Scientist: A histidine sits beside a phenylalanine in a surface loop of our target, the symmetrical bis(5'-nucleosyl)-tetraphosphatase from Carnobacteriaceae. A 91-residue minibinder is modelled against that loop.

The target sequence is: MLNEQKRQSILEVLETQISKKRYEHVLRVEKKAIELATAYNVDVEKCQYAALLHDYAKEWSMEQYQVILNKYALDMTMLDYGSEILHGPVAAMIANEQFHIKDKDILDAIFYHTIGHDVMSDVAKVLFVADYIEDGRTFHGVVEARVLARQSLDSAIVYKLQQTIMFLAQKKVPIFPDTIKAYNTWISKF

The starting binder is: GPVEEFIEIAELLLRLKKEATGLNIFDADEDDDPEHQELGLQVVKALEYMVEKRRQGKLSLTPEELAAMRDLAARAAAAVARAAEERRRQQ

This is the structural model for those sequences.
Amino acid sequence: MLNEQKRQSILEVLETQISKKRYEHVLRVEKKAIELATAYNVDVEKCQYAALLHDYAKEWSMEQYQVILNKYALDMTMLDYGSEILHGPVAAMIANEQFHIKDKDILDAIFYHTIGHDVMSDVAKVLFVADYIEDGRTFHGVVEARVLARQSLDSAIVYKLQQTIMFLAQKKVPIFPDTIKAYNTWISKF
Amino acid sequence: GPVEEFIEIAELLLRLKKEATGLNIFDADEDDDPEHQELGLQVVKALEYMVEKRRQGKLSLTPEELAAMRDLAARAAAAVARAAEERRRQQ
């Protein structure tokens, strides 16, 4: 479990960066991440760090995203896909720089929590699923996603990737190529 | 009978949730209406309760439970109908 003083220090900073609605979402993600990490014997403290920080930059401007992409030489083509793709990578850089997190599992979990990735650590798997099924979610597929998450993290990951691609295609918006690559890799394993 | 009533209300709630999702009224990123968010949570909780009962082999609801789920369906249907009308007026 994450030390309570450290947790509170993160939450105090987080409250300055995001709306109350987004803050409450983050708390629900943390709760779900603890549940999944416990159920699957994944490091709970790492999952808490990843959950608390994953949406740190969610409400930043495109100009703020661009500054971070330039500073850390990240993939500039992410700008073509919008804040949904951008806020994870940016939050991971802030977690490292401002919160001094060096753990690769935590940073990768944050970085890829919307994009997905071909190879995901257990921490990344937990965050990817927890963000999708936290107790406040009401979208069409959430009940099925929760049923699958009880069976395995991998089943829920495949479902999330599938549903994300279908949703984006239905909305006629571009799909970041790495998300498609993650889906292809994950579906080929099952 | 009780099994048919269970199945009928489960199918109705599932259909309404699908329609609501297609209209973005249960999507927290697309719809900030607190009444829609609360209604969406109630529908999800009802469906999860019914999934659990089916897992236990108990395909029945008490009269009180059935009444509550029918009321929920009516409120969800009204929200879906209002959202569908608003979308047509904007198009």

How should I read the comparisons?

Colleague: Every structure is a computed prediction, and every outcome is a calculated assessment of its interface, not a measurement. Each round mutates the parent, the best design so far, and is compared with it.

Scientist: The binder's Lys18, in helix 1, rests against that histidine, the target's His140. What does Lys18→Asn do?

Colleague: It is predicted to be harmful, and the binder can no longer be placed reliably. Asparagine may be too short to cover the ring as lysine does.

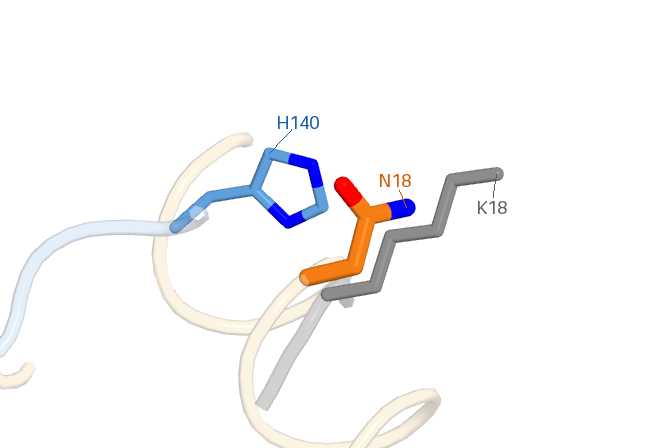
Lys18→Asn beside target His140, with the old side chain gray, the new one orange and the target blue. Throughout, dashed lines are the polar contacts of just the one model drawn; the text counts only contacts that most of the models share.

Scientist: What about Glu30→Pro, at a binder loop position with no consistent target contact?

Colleague: The calculation disfavors it, and the binding arrangement becomes uncertain. Direct contacts don't explain this, though proline may restrict the shapes the loop can take.

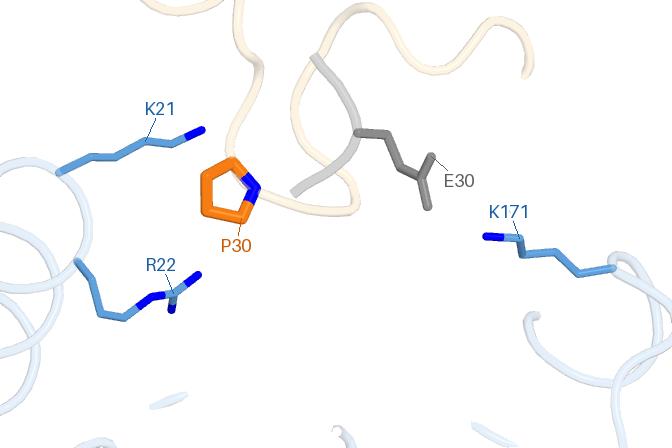
Glu30→Pro laid onto the parent's pose, with target Lys21, Arg22 and Lys171.

Scientist: Next is Asp31→Glu/Leu47→Arg. The binder's loop residue Asp31 grazes target Lys21, while Leu47 in helix 2 lies against target Val143.

Colleague: That variant is far inferior by the score and has no dependable pose. A charged arginine probably suits the valine's nonpolar surface poorly, but the two mutations' effects can't be separated.

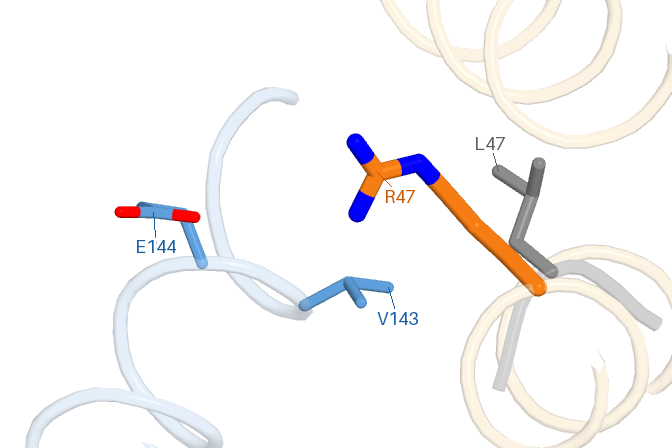
Leu47→Arg with target Val143 and Glu144.

Scientist: And Glu48→Gln? This helix 2 glutamate touches the target's Val143 and forms a salt bridge with its Arg146.

Colleague: It is strongly disfavored, leaving the binder's placement unresolved. Glutamine keeps roughly the same shape but lacks the charge, which suggests that pairing with the arginine matters.

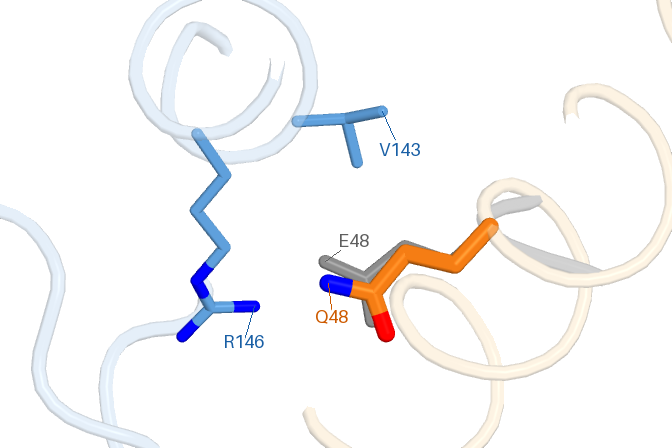
Glu48→Gln overlaid on the parent's pose, with target Val143 and Arg146.

Scientist: The binder's Gly22, in helix 1, has no regular partner on the target. How does Gly22→Glu fare?

Colleague: It is superior by the score and joins the parent. Glu22 has no regular partner either, but binder Phe26 gains a backbone-to-backbone hydrogen bond with target Phe139. Replacing a flexible glycine may steady the helix end and the loop after it.

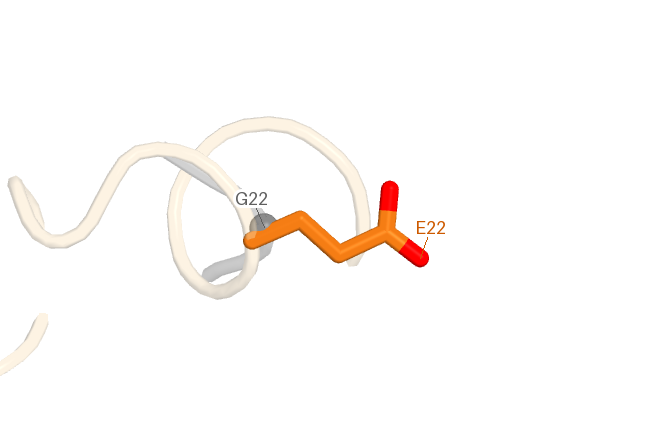
Gly22→Glu, with no target residue close enough to draw.

Scientist: Then Lys18→Ser/Asp29→Gln. The lysine lies on target His140, and the loop aspartate makes a salt bridge with target Arg22.

Colleague: Together they are predicted to be very harmful, and no trustworthy pose emerges. Shortening one side chain and neutralizing the other could remove two supports at once, though their shares are unknown.

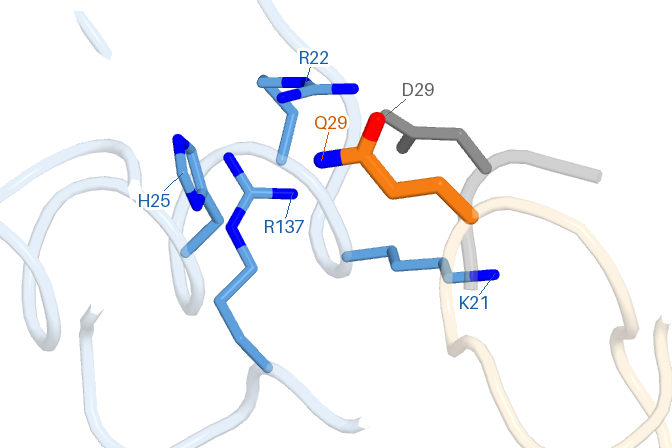
Asp29→Gln with target Lys21, Arg22, His25 and Arg137.

Scientist: Gln37, in the binder's helix 2, only brushes target Gly136 and Thr138. What happens with Gln37→Phe?

Colleague: The calculation heavily disfavors it and cannot settle where the binder sits. A bulky ring unable to make glutamine's hydrogen bonds may fit badly beside the target's loop backbone.

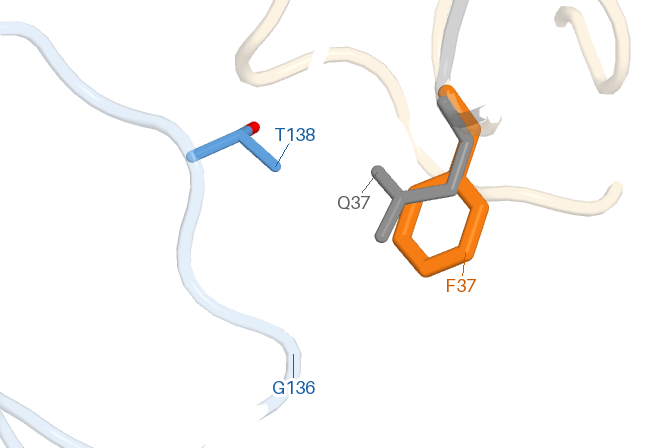
Gln37→Phe superimposed on the parent's pose, with target Gly136 and Thr138.

Scientist: What of Lys17→Gln, in helix 1? The lysine hydrogen-bonds to the backbone of target Phe139 and His140 and leans on the histidine.

Colleague: This one is far superior by the score and is carried forward. Gln17 bonds to the backbone of target Thr138 and Phe139, and nestles against Phe139 and His140. In the binder's loop, Phe26 loses its contacts with target Thr138 and Phe139, while Asp27 gains hydrogen bonds to Thr138. An amide both donates and accepts hydrogen bonds, so it plausibly matches exposed backbone better than lysine, which only donates.

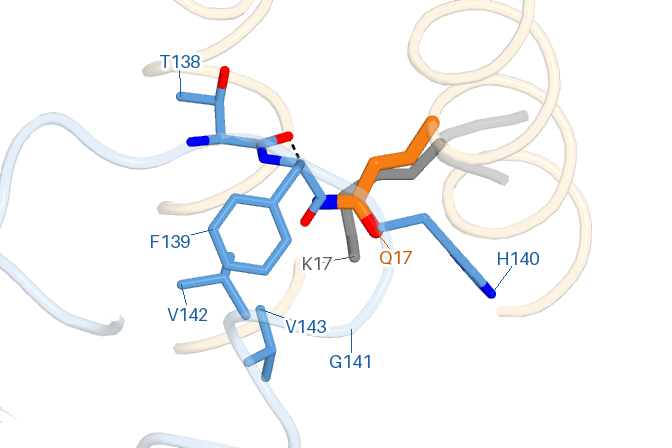
Lys17→Gln with the target stretch from Thr138 to Val143.

Scientist: Now Lys18→Gln/Val44→Leu. Binder Lys18 still meets target His140, and Val44 in helix 2 sits against target Thr138.

Colleague: The pair is strongly disfavored. Gln18 keeps the histidine contact, Leu44 reaches target Thr138 and Val143, and binder Glu22 gains a hydrogen bond to target Gln170. However, the binder's Leu41 and Leu47 lose their packing against target Gly136 and Val143, and its Asp27 loses a backbone bond to target Thr138. The larger leucine may wedge the helix away, but neither mutation is seen alone.

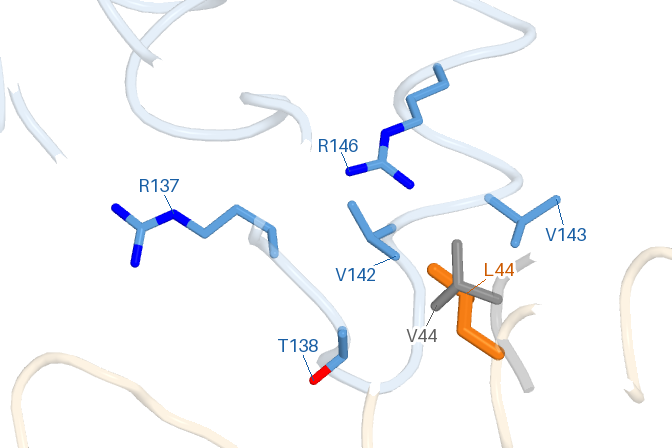
Val44→Leu with target Arg137, Thr138, Val142, Val143 and Arg146.

Scientist: Does Arg55→Lys matter? In the parent, this helix 2 arginine makes no lasting target contact.

Colleague: It is predicted to be harmless but no advance, so the parent stays. The lysine makes no lasting contact either, which probably explains the tolerance, although binder Thr21 stops packing against target His140.

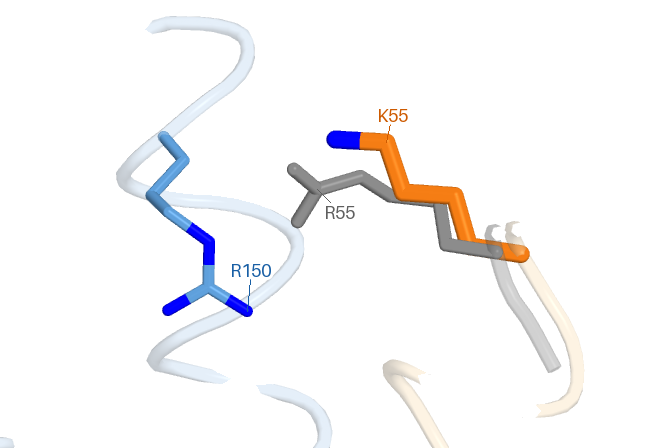
Arg55→Lys with target Arg150.

Scientist: Take Thr21→Ile. In the parent, that helix 1 threonine touches target His140 and hydrogen-bonds to its backbone.

Colleague: By the score, the result is much inferior. Ile21 lies against target Phe139, with no hydroxyl to make the bond. Binder Gln17 also loses its bond to that phenylalanine's backbone, and binder Asp27 its bonds to target Thr138. New contacts, including a salt bridge from binder Glu52 to target Arg150, don't compensate. The hydroxyl seems to support a wider hydrogen-bond network.

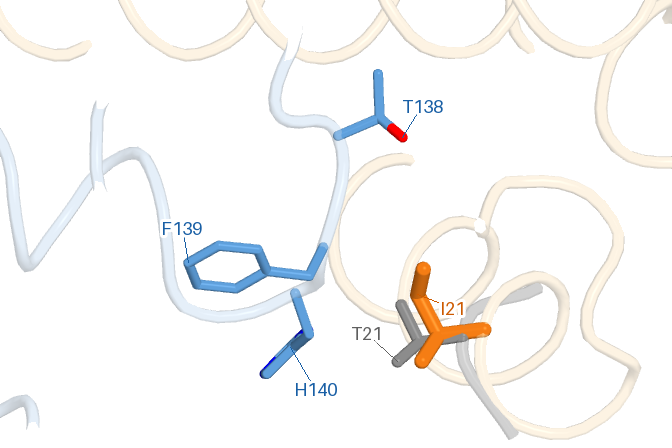
Thr21→Ile with target Thr138, Phe139 and His140.

Scientist: And Glu52→Asp, in helix 2? The parent's glutamate has no stable hold on the target.

Colleague: The calculation is about indifferent, and the mutation isn't kept. Aspartate also stays unengaged, so shortening this side chain presumably disturbs little.

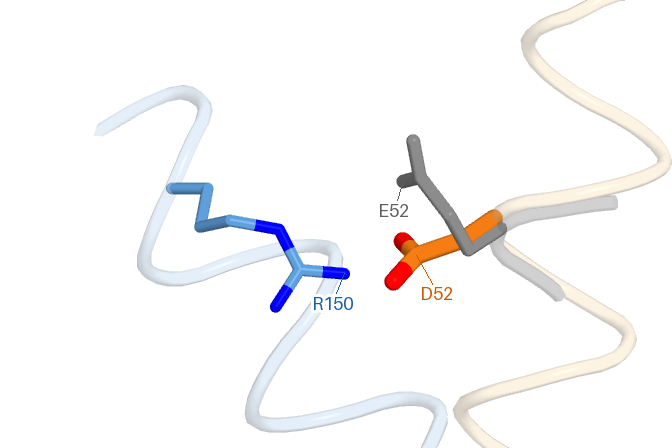
Glu52→Asp with target Arg150.

Scientist: Next comes Asp27→Ser/Ala81→Arg. The loop aspartate's backbone bonds to target Thr138, and its side chain to the backbone of Thr138 and Phe139. The alanine, in helix 3, has no persistent target contact.

Colleague: The pair is strongly favored by the calculation, and both enter the parent. Ser27 keeps both kinds of bond to target Thr138, adds one between their side chains, and now packs against Phe139 instead of bonding to it. Binder Phe26 settles onto target Thr138. Binder Asp29 trades a salt bridge with target Arg137 for one with Lys58, and its backbone bonds to target Lys21. Arg81 finds no steady partner, so a snug fit of the small serine is the likelier cause, but no variant isolates it.

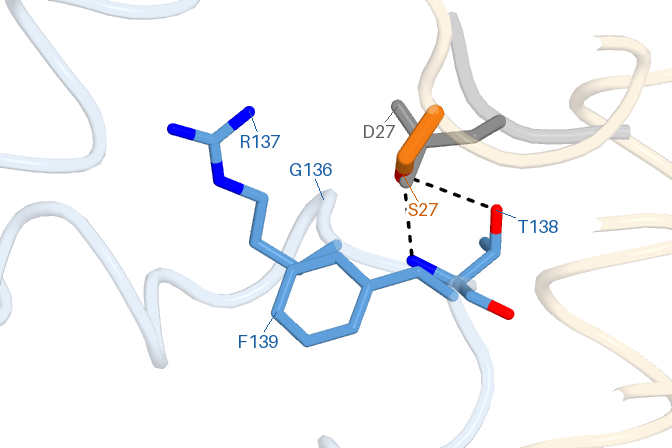
Asp27→Ser with target Gly136, Arg137, Thr138 and Phe139.

Scientist: What does Gln17→Val do? The binder's glutamine bonds to the backbone of target Thr138 and Phe139, and lies against Phe139 and His140.

Colleague: It is predicted to be very harmful. Val17 retains only the histidine packing, and binder Ser27 loses its hydrogen bonds to target Thr138, despite a few contacts gained elsewhere. Alongside the lysine comparison, this suggests the position needs glutamine's reach and two-way hydrogen bonding.

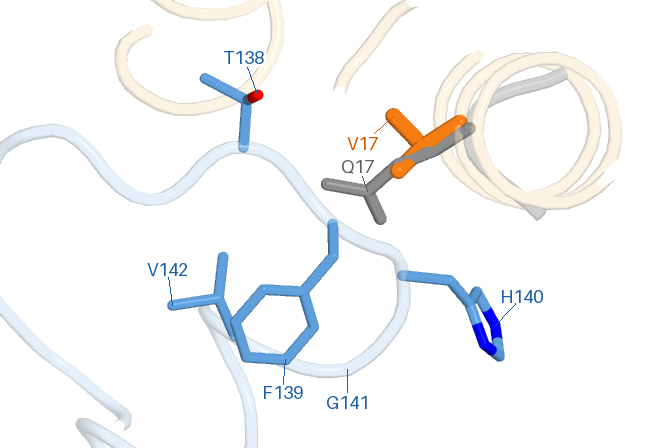
Gln17→Val with the target stretch from Thr138 to Val142.

Scientist: And Phe26→Ser, in the binder's loop, where the phenylalanine rests on target Thr138?

Colleague: That is inferior by the score. Ser26 still touches the threonine and bonds to it through its own backbone, but binder Ser27 loses its backbone-mediated bonds there, and binder Thr21 comes off target Phe139. The ring may help hold the loop in register.

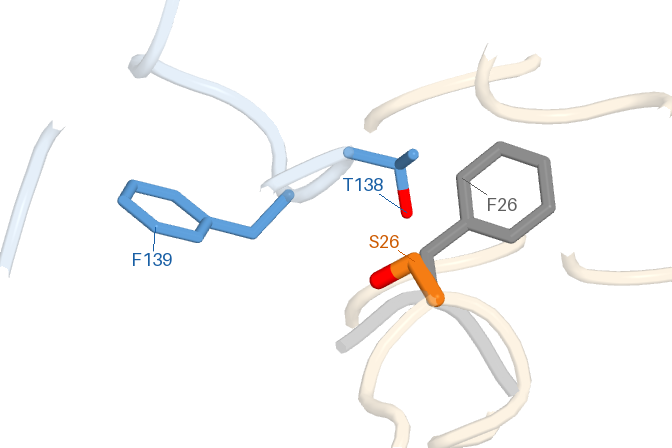
Phe26→Ser with target Thr138 and Phe139.

Scientist: Which design comes out best overall?

Colleague: The one carrying Lys17→Gln/Gly22→Glu/Asp27→Ser/Ala81→Arg. It is far superior to the start by the score and its interface is confidently predicted, though whether it really binds is unknown.

Its sequence is: GPVEEFIEIAELLLRLQKEATELNIFSADEDDDPEHQELGLQVVKALEYMVEKRRQGKLSLTPEELAAMRDLAARAAAAVRRAAEERRRQQ

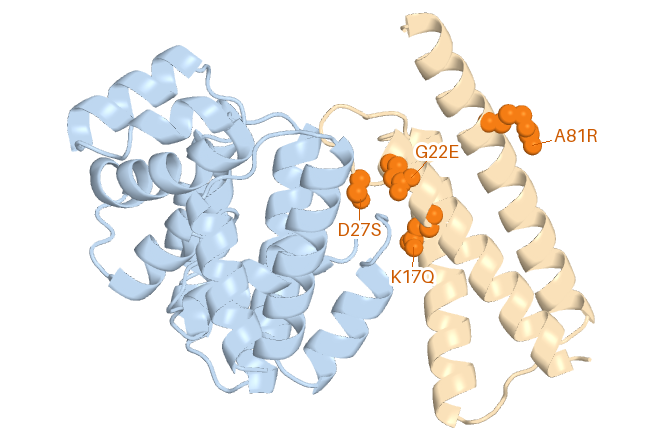
The final complex, with the target pale blue, the binder pale orange and side chains that differ from the start as orange spheres.

Scientist: So what does this target want from a binder?

Colleague: The predictions favor neutral polar side chains that hydrogen-bond to the target's backbone from Thr138 to His140. On the binder, that means an amide at 17, a hydroxyl at 21 and probably a small hydroxyl residue at 27. Around them, they favor the binder's long Lys18 against target His140, its aromatic Phe26 against target Thr138, and glutamate over glycine at 22.

Along helix 2, binder Gln37 bonds to the backbone of target Gly136, while the nonpolar Leu41, Val44 and Leu47 cover target Gly136, Thr138 and Val143. Acidic side chains meet the surrounding positive charges: binder Glu48 pairs with target Arg146, and binder Asp29 with target Arg22 and Lys58.

The calculation disfavors branched nonpolar residues at binder positions 17 and 21, a short side chain at 18 or 26, proline at 30, an aromatic ring at 37 and loss of the charge at 48. Neutralizing 29, enlarging 44 and charging 47 also look risky, though only paired mutations suggest so. Conservative swaps at 52 and 55 are predicted to be harmless.